The target is a NUDIX domain-containing protein.

Target sequence: MNKEVRVGVAAVILREGRILLGERIGSHGANTWATPGGHLELGESIEECAERETLEETGLTVDSFKKLAFTNDVFEKEGKHYVTLFVVASCLTGEPQVTEPNKCKQWQWFELDKLPEPLFLPLTNLLKESVDFGAIA

Starting nanobody, numbered sequentially along the chain: EVQLVESGGGLVQAGGSLRLSCAASGSITFGYTSRWYRQAPGKQRELVASIFRTGDIFYVDSVKGRFTISRDNAENTLYLQMNSLKPEDTAVYYCWDRDQYDPNRGYWGQGTQVTVSS

The two are predicted to dock like this:
Amino acid sequence: MNKEVRVGVAAVILREGRILLGERIGSHGANTWATPGGHLELGESIEECAERETLEETGLTVDSFKKLAFTNDVFEKEGKHYVTLFVVASCLTGEPQVTEPNKCKQWQWFELDKLPEPLFLPLTNLLKESVDFGAIA
Amino acid sequence: EVQLVESGGGLVQAGGSLRLSCAASGSITFGYTSRWYRQAPGKQRELVASIFRTGDIFYVDSVKGRFTISRDNAENTLYLQMNSLKPEDTAVYYCWDRDQYDPNRGYWGQGTQVTVSS
């Protein structure tokens, strides 16, 4: 078992009522759909983390940050535990690139009422909290 | 009022080098996210490089290996070292810096012209 609880940041990137999700491979939650995201680093703000991870993983720059929610995510099989901080951001132009092909198979934009399955655990947990994506979009 | 001022642009032959500087006025520091953008005639402004608070750096593919972004907190200055310049690097170069208090505010410089001749 991992002896640490880690803090992750998930970037909920919205464009014209759609959310950007990628198909994970090669790590915990493989073959699920997730937002861009990663570990919060020492001294980094939540918004900076969302921006950095999105740029590194997709090549997109984002702005208009709003804090959305947090989830408590226990990956029992992998022995990992994250508190995941969700931040909404906007990306008006550009298309995502698969910059890390050993970690992500593809990026797609999905309508908020037609999300793909299966979803990465933190995103599933977020949806259980009655988040109204329509009010955010 | 917060201002960013770029300098170091000019005319250079292909294969040459230039070093751009971006000086910040007032209480601005380059300790957060800072970026260089460029805009060629008739094109959209595009990202060139980012440096994050973590020290992580991102370059677009077209400049990777040729350009180096850096900052000097003592001089309160952001830099872009541009080596092996090509005619397609011709553009107005802008620095951008994120506000240290408001994550939704950023500051643009006025731009400096870089022209690379064949």
């Amino acid at each position: 078992m991992n002896k640490e609880v880690r803090v992750g940041v998930a970037a909920v990137i919205l464009r014209e009522g759609r959310i950007l999700l990628g198909e994970r491979i090669g790590s915990h939650g493989a073959n699920t759909w997730a937002t861009p995201g990663g570990h919060l680093e020492l001294g980094e703000s939540i918004e900076e983390c969302a921006e950095r991870e999105t740029l590194e993983e997709t090549g997109l720059t984002v702005d208009s940050f709003k804090k959305l929610a947090f989830t408590n995510d226990v990956f029992e099989k992998e022995g990992k535990h994250y508190v995941t901080l969700f931040v909404v951001a906007s990306c008006l132009t550009g298309e995502p690139q698969v910059t890390e092909p050993n970690k992500c198979k593809q990026w797609q934009w999905f309508e908020l009422d037609k999300l793909p399955e299966p979803l990465f655990l933190p995103l599933t947990n977020l949806l259980k909290e009655s988040v109204d994506f329509g009010a955010i979009a | 009022e917060v201002q960013l001022v770029e300098s170091g642009g000019g005319l250079v032959q292909a294969g040459g080098s230039l070093r751009l500087s971006c000086a910040a006025s007032g209480s601005i520091t380059f300790g957060y996210t800072s970026r260089w953008y460029r805009q060629a005639p008739g094109k959209q402004r595009e990202l060139v490089a980012s440096i994050f608070r973590t020290g992580d750096i991102f370059y677009v593919d077209s400049v990777k290996g040729r350009f180096t972004i850096s900052r000097d907190n003592a001089e309160n200055t952001l830099y872009l070292q541009m080596n092996s310049l090509k005619p397609e690097d011709t553009a107005v170069y802008y620095c951008w810096d994120r506000d240290q208090y408001d994550p939704n505010r950023g500051y643009w410089g006025q731009g400096t012209q870089v022209t690379v001749s064949s």

All structures and outcomes here are computed predictions, not laboratory measurements.

The first candidate is T33Y, in the binder's CDR1, where threonine only grazes the target's E48 and E51. The variant is predicted to bind worse than the starting design. The tyrosine lies against both glutamates and hydrogen-bonds to the backbone of E48, but the binder's F52 loses touch with E51. The larger ring may gain its contacts by crowding a neighbor.

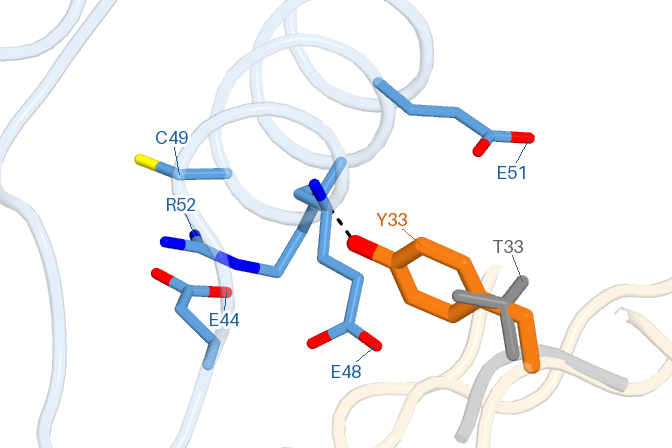
T33Y near target E48 and E51, with the old side chain gray, the new one orange and target residues blue. Dashes in these pictures mark polar contacts in a single prediction; the discussion ignores those that don't recur across predictions.

Next comes N104Y, in CDR3. The asparagine rests against the target's S64 and F65 and hydrogen-bonds to the F65 backbone. This substitution sharply reduces predicted affinity, and the binder has no reliable placement. A compact amide probably suits this stretch of exposed backbone in a way that a long aromatic side chain cannot.

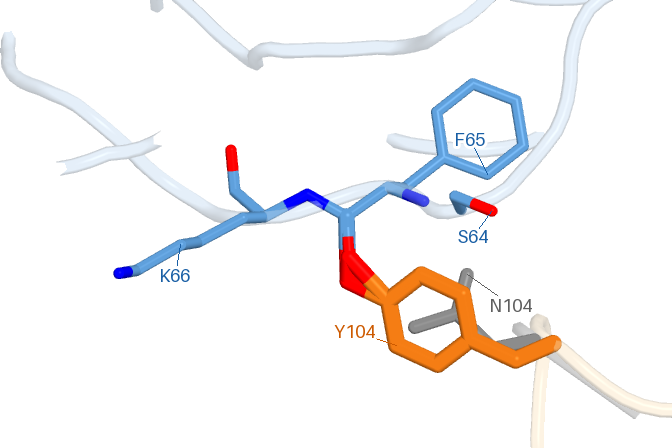
N104Y beside target S64, F65 and K66.

F52R replaces a CDR2 phenylalanine that lies across E51, R52 and L55 on a target helix. The prediction for F52R is strongly affinity-reducing. No dependable complex emerges. Arginine would put a charge against a leucine and beside the target's own arginine, so a nonpolar side chain likely fits better.

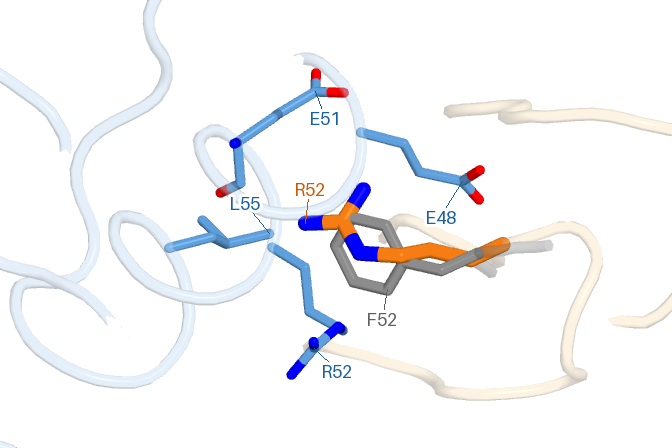
F52R with target E48, E51, R52 and L55.

R53W/D56E alters CDR2 twice. The binder's R53 forms a salt bridge with target E48 and a hydrogen bond to the G43 backbone. Its D56 pairs with target R52 but sits near the like-charged target E56. This variant is expected to bind worse.

Tryptophan contacts the target's G43 and E44 and hydrogen-bonds to the L42 backbone, while the new glutamate keeps both the attraction and the repulsion of the aspartate. Losing the R53 salt bridge may be the cost, although the binder's T33 and R98 now engage E48, and the two swaps cannot be judged separately.

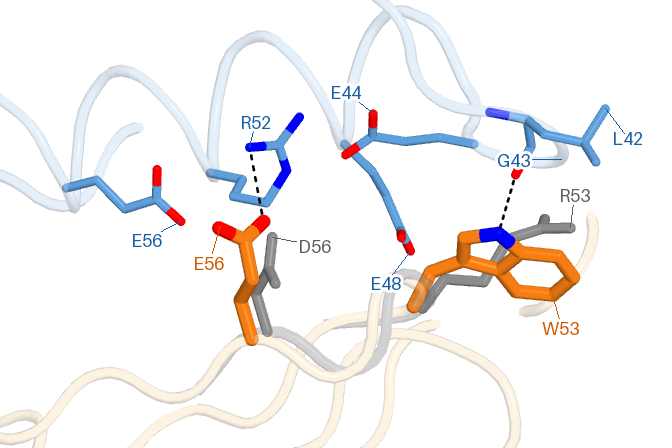
R53W/D56E with target L42, G43, E44, E48, R52 and E56.

T54E changes a CDR2 threonine that nestles against E41 and E44 in a target loop. With T54E present, the binder's modelled hold loosens greatly. Its position on the target becomes uncertain, plausibly because a carboxylate is repelled by the glutamates on either side.

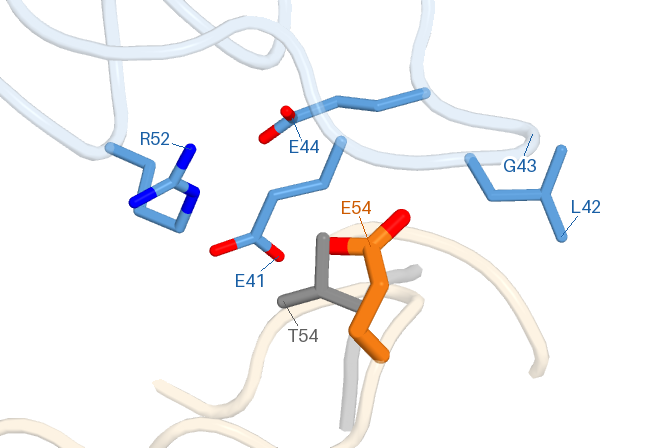
T54E with target E41, E44 and R52.

T54Y puts an aromatic ring in place of that same threonine beside target E41 and E44. The variant is predicted to perform far worse than the running best, which is still the starting design. Again the complex is poorly defined. Since tyrosine is uncharged, this suggests that the site also limits size or shape.

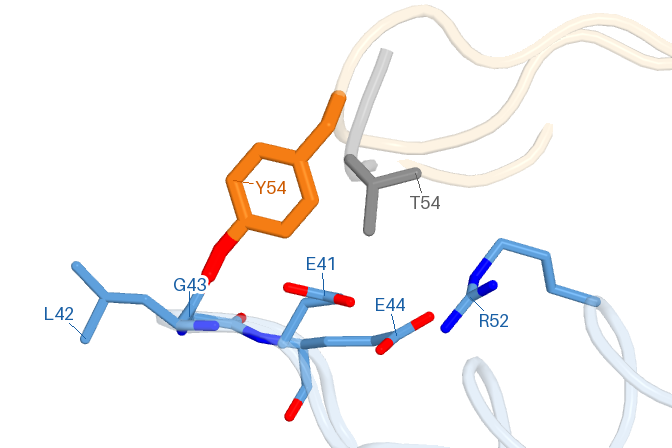
T54Y with target E41, E44 and R52.

Y32R/S50Y changes two binder residues at the fringe of the contact: Y32 in CDR1 brushes target E48, and S50 in CDR2 brushes L55. The pair is predicted to bind worse. The arginine remains marginal, while the new tyrosine leans on target E51 and L55 and hydrogen-bonds to E51. These added contacts do not explain the decline.

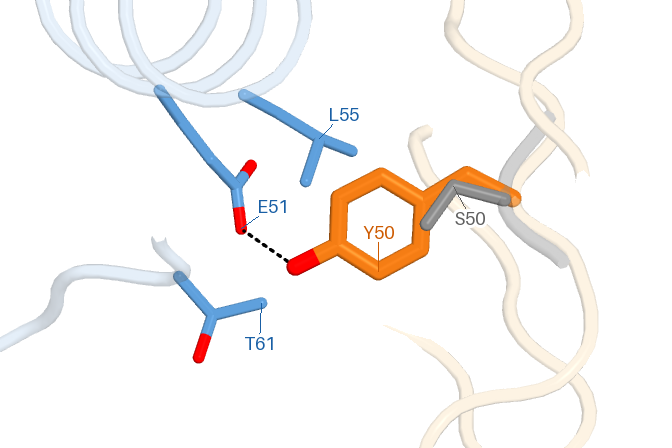
S50Y with target E51, L55 and T61.

Y32L/R35N revisits the binder's peripheral Y32 and also replaces R35, a CDR1 residue that forms a salt bridge with target E51. The substitutions are about neutral for predicted affinity and are not kept. Leucine hardly reaches E48, asparagine makes no lasting contact, and the binder's framework residue L47 picks up target T61. The lost bridge seems dispensable here, perhaps because the binder's R98 also pairs with E51.

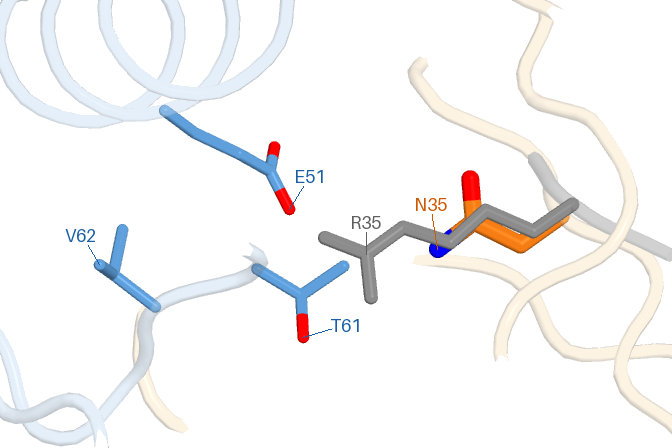
R35N with target E51, T61 and V62.

F52I/F58V shrinks two CDR2 phenylalanines, the first spanning target E51, R52 and L55, the second resting on L55. The computed verdict is affinity-neutral, so the running best stands. Both smaller residues keep those partners, suggesting that nonpolar character matters more here than an aromatic ring. The pose also shifts: binder R35 and R98 gain salt bridges to target D63, while binder L47 and T54 lose their contacts.

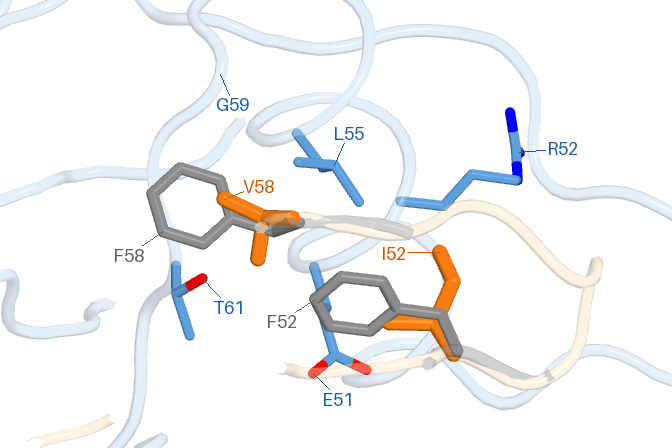
F52I/F58V near target E51, R52 and L55, with the old binder laid onto the new pose.

In F30L/T54I, the CDR1 residue F30 has no consistent target partner, while T54 sits against the target's E41 and E44. This variant is expected to bind better, and it becomes the running best.

Isoleucine keeps both glutamate contacts and extends to target R52, and the binder's F58 now reaches target E56. L30 stays off the interface. Branched like threonine but slightly larger, isoleucine may fit the carbon stems of these charged side chains without the charge of glutamate or the bulk of tyrosine. Still, a contribution from F30L cannot be excluded.

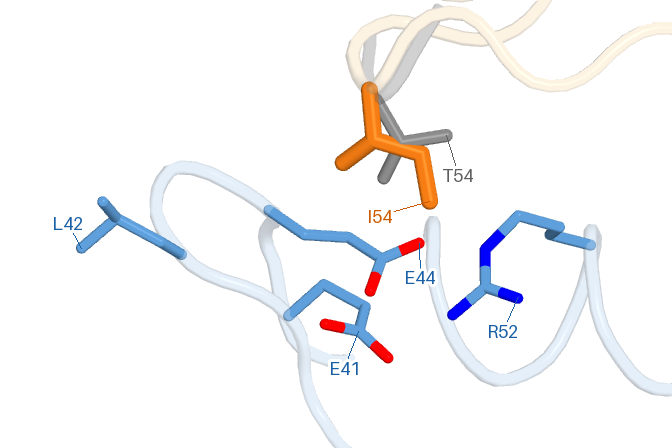
T54I with target E41, E44 and R52.

T33S/D56R comes next. In the running best, T33 touches and hydrogen-bonds to target E51, and D56 pairs with target R52 while lying close to target E56. With both swaps present, the modelled hold tightens, and both are carried forward.

Serine keeps the hydrogen bond with less bulk. The new arginine bridges to the target's E41 and E56, though it lies against the like-charged target R52. Elsewhere, binder R35 gains a bridge to D63, and binder R53 loses its bridge to E48. Removing an acid from this largely acidic patch may help, as may the smaller residue at 33.

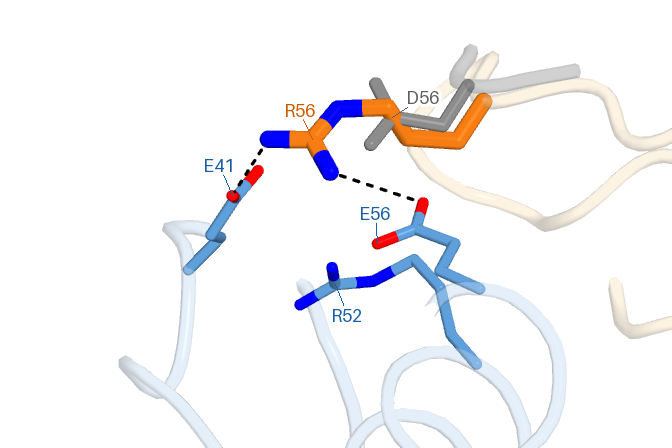
D56R with target E41, R52 and E56.

S33T/R56Y restores threonine where serine hydrogen-bonds to target E51, and replaces the arginine that bridges target E41 and E56. The variant is predicted to perform far worse than the running best. Threonine now only skims E48 and E51, and tyrosine lies against target R52 and E56 with no salt bridges. Binder R35 and R98 also lose target D63. Added bulk at either position could be disturbing the fit.

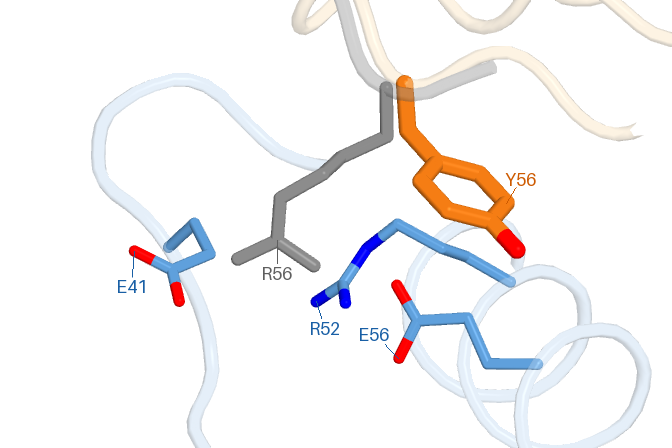
R56Y with target E41, R52 and E56.

I54P/R98K replaces the isoleucine touching target E41, E44 and R52, along with a CDR3 arginine that bridges E51 and D63 and touches F65. The pair is predicted to bind much worse. Proline retains only E44, and lysine only E51. Proline may also distort CDR2, and lysine cannot spread its charge as arginine does, but either swap could account for the loss.

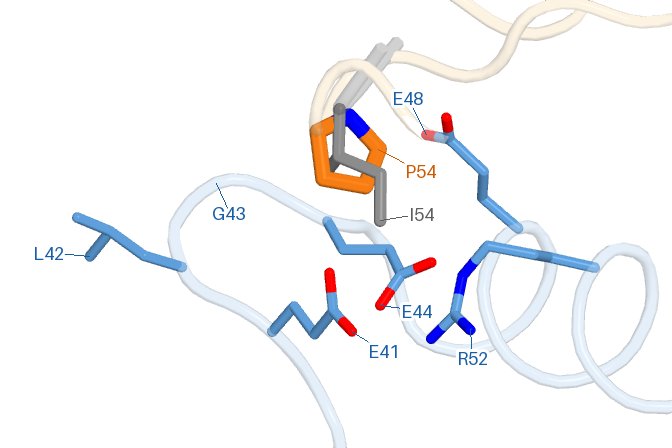
I54P with target E41, E44 and R52.

S33D/F58I changes the serine bonded to target E51 and the phenylalanine resting on target L55 and E56. These substitutions greatly reduce predicted affinity. Isoleucine keeps the phenylalanine's partners, whereas aspartate trades the hydrogen bond for a negative charge beside E51. The binder's bridges to target D63 vanish, though its R53 regains E48. Repulsion at 33 is the likelier cause, since valine at 58 was tolerated in an earlier pair.

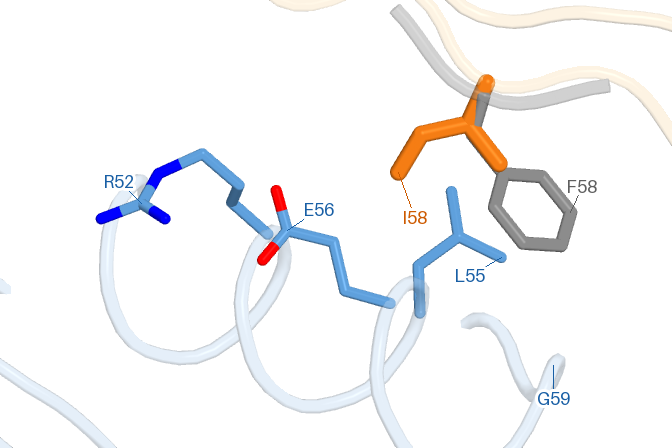
F58I with target L55, E56 and G59.

R56S, on its own, removes the binder arginine that bridges target E41 and E56 and lies against target R52. The prediction is affinity-neutral, and arginine stays. Serine merely touches target R52, giving up the attractions and the repulsion together. The bridges therefore seem to bring little net benefit. The earlier gain from T33S/D56R may owe more to removing the aspartate, or to serine at 33.

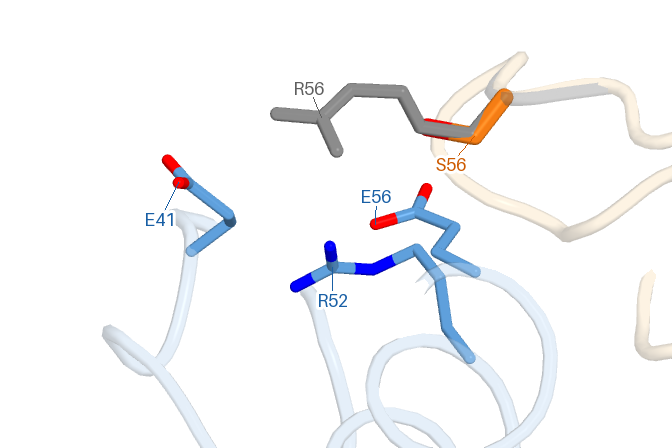
R56S with target E41, R52 and E56.

Y32G strips away a CDR1 side chain that makes only glancing contact with target E48. This variant is expected to bind better and becomes the running best. Glycine is just as marginal, but the binder's R53 recovers its salt bridge to E48, replacing a backbone hydrogen bond, and its F52 withdraws from E48. The effect is probably indirect: glycine may give the loops room or flexibility that leucine and arginine would not.

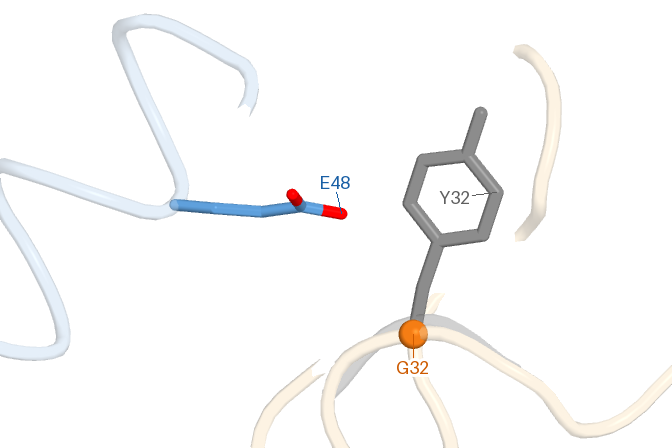
Y32G beside target E48.

F52Y/W96K adds a hydroxyl to the binder's ring lying across target E51, R52 and L55, and replaces a CDR3 tryptophan that just reaches E51. With these swaps, the modelled hold loosens greatly, and no trustworthy binding arrangement is found. The hydroxyl may be unwelcome at a site that accepts phenylalanine and isoleucine, or the tryptophan may support the binder's own structure.

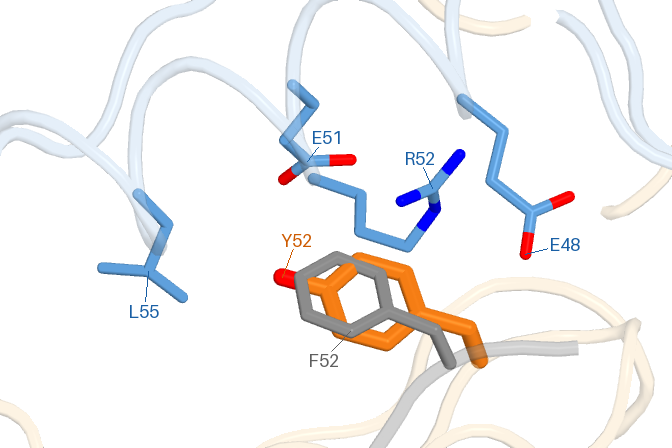
F52Y with target E48, E51, R52 and L55.

F58Y adds a hydroxyl to the binder's ring resting on target L55 and E56. The variant is predicted to perform on par with the running best and is not adopted. Tyrosine keeps the same partners, with minor rearrangements of binder F52 and R53 around target E48. The hydroxyl apparently finds room but no useful bond.

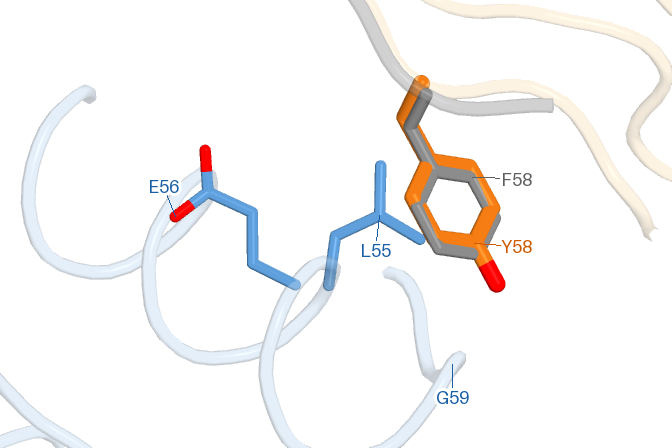
F58Y with target L55, E56 and G59.

The best design overall carries F30L/Y32G/T33S/T54I/D56R. It is predicted to bind far better than the starting nanobody, and its interface is modelled with confidence.

Final sequence: EVQLVESGGGLVQAGGSLRLSCAASGSITLGGSSRWYRQAPGKQRELVASIFRIGRIFYVDSVKGRFTISRDNAENTLYLQMNSLKPEDTAVYYCWDRDQYDPNRGYWGQGTQVTVSS

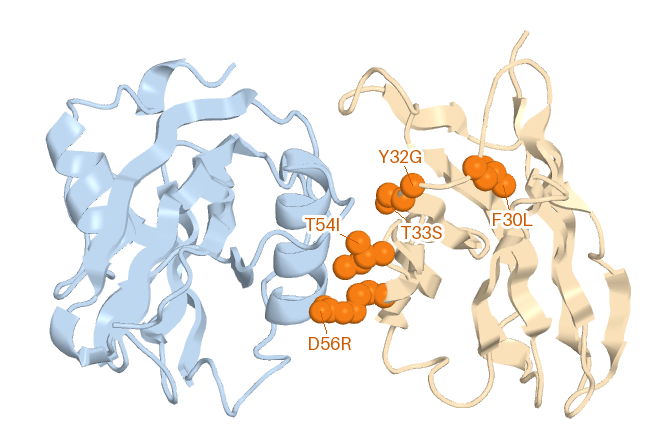
The whole final complex, with the target pale blue, the binder pale orange and side chains that differ from the start as orange spheres.

The predictions favor a binder that covers the target helix around E51, R52 and L55 with nonpolar side chains and meets the surrounding acids with neutral or positive ones. Binder position 52 takes phenylalanine, or possibly isoleucine, with L47 and a more tolerant position 58 also covering L55. Position 54 does best with a modest branched residue such as isoleucine against target E41, E44 and R52.

Among the binder's polar contacts, the favored arrangement has S33, R35 and R98 facing target E51, although R35 appears replaceable, and R53 paired with E48, apparently helped by glycine at 32. Arginine and serine serve about equally at 56. In CDR3, P103 rests on target E47, and N104 supplies a compact hydrogen-bonding group for the F65 backbone.

The predictions disfavor glutamate at 54, arginine at 52 and tyrosine at 33, 54 or 104. Aspartate at 33, proline at 54 and tyrosine at 52 or 56 are also suspect, though each appears only alongside another swap. On this surface, a larger side chain with more contacts can still lower predicted affinity.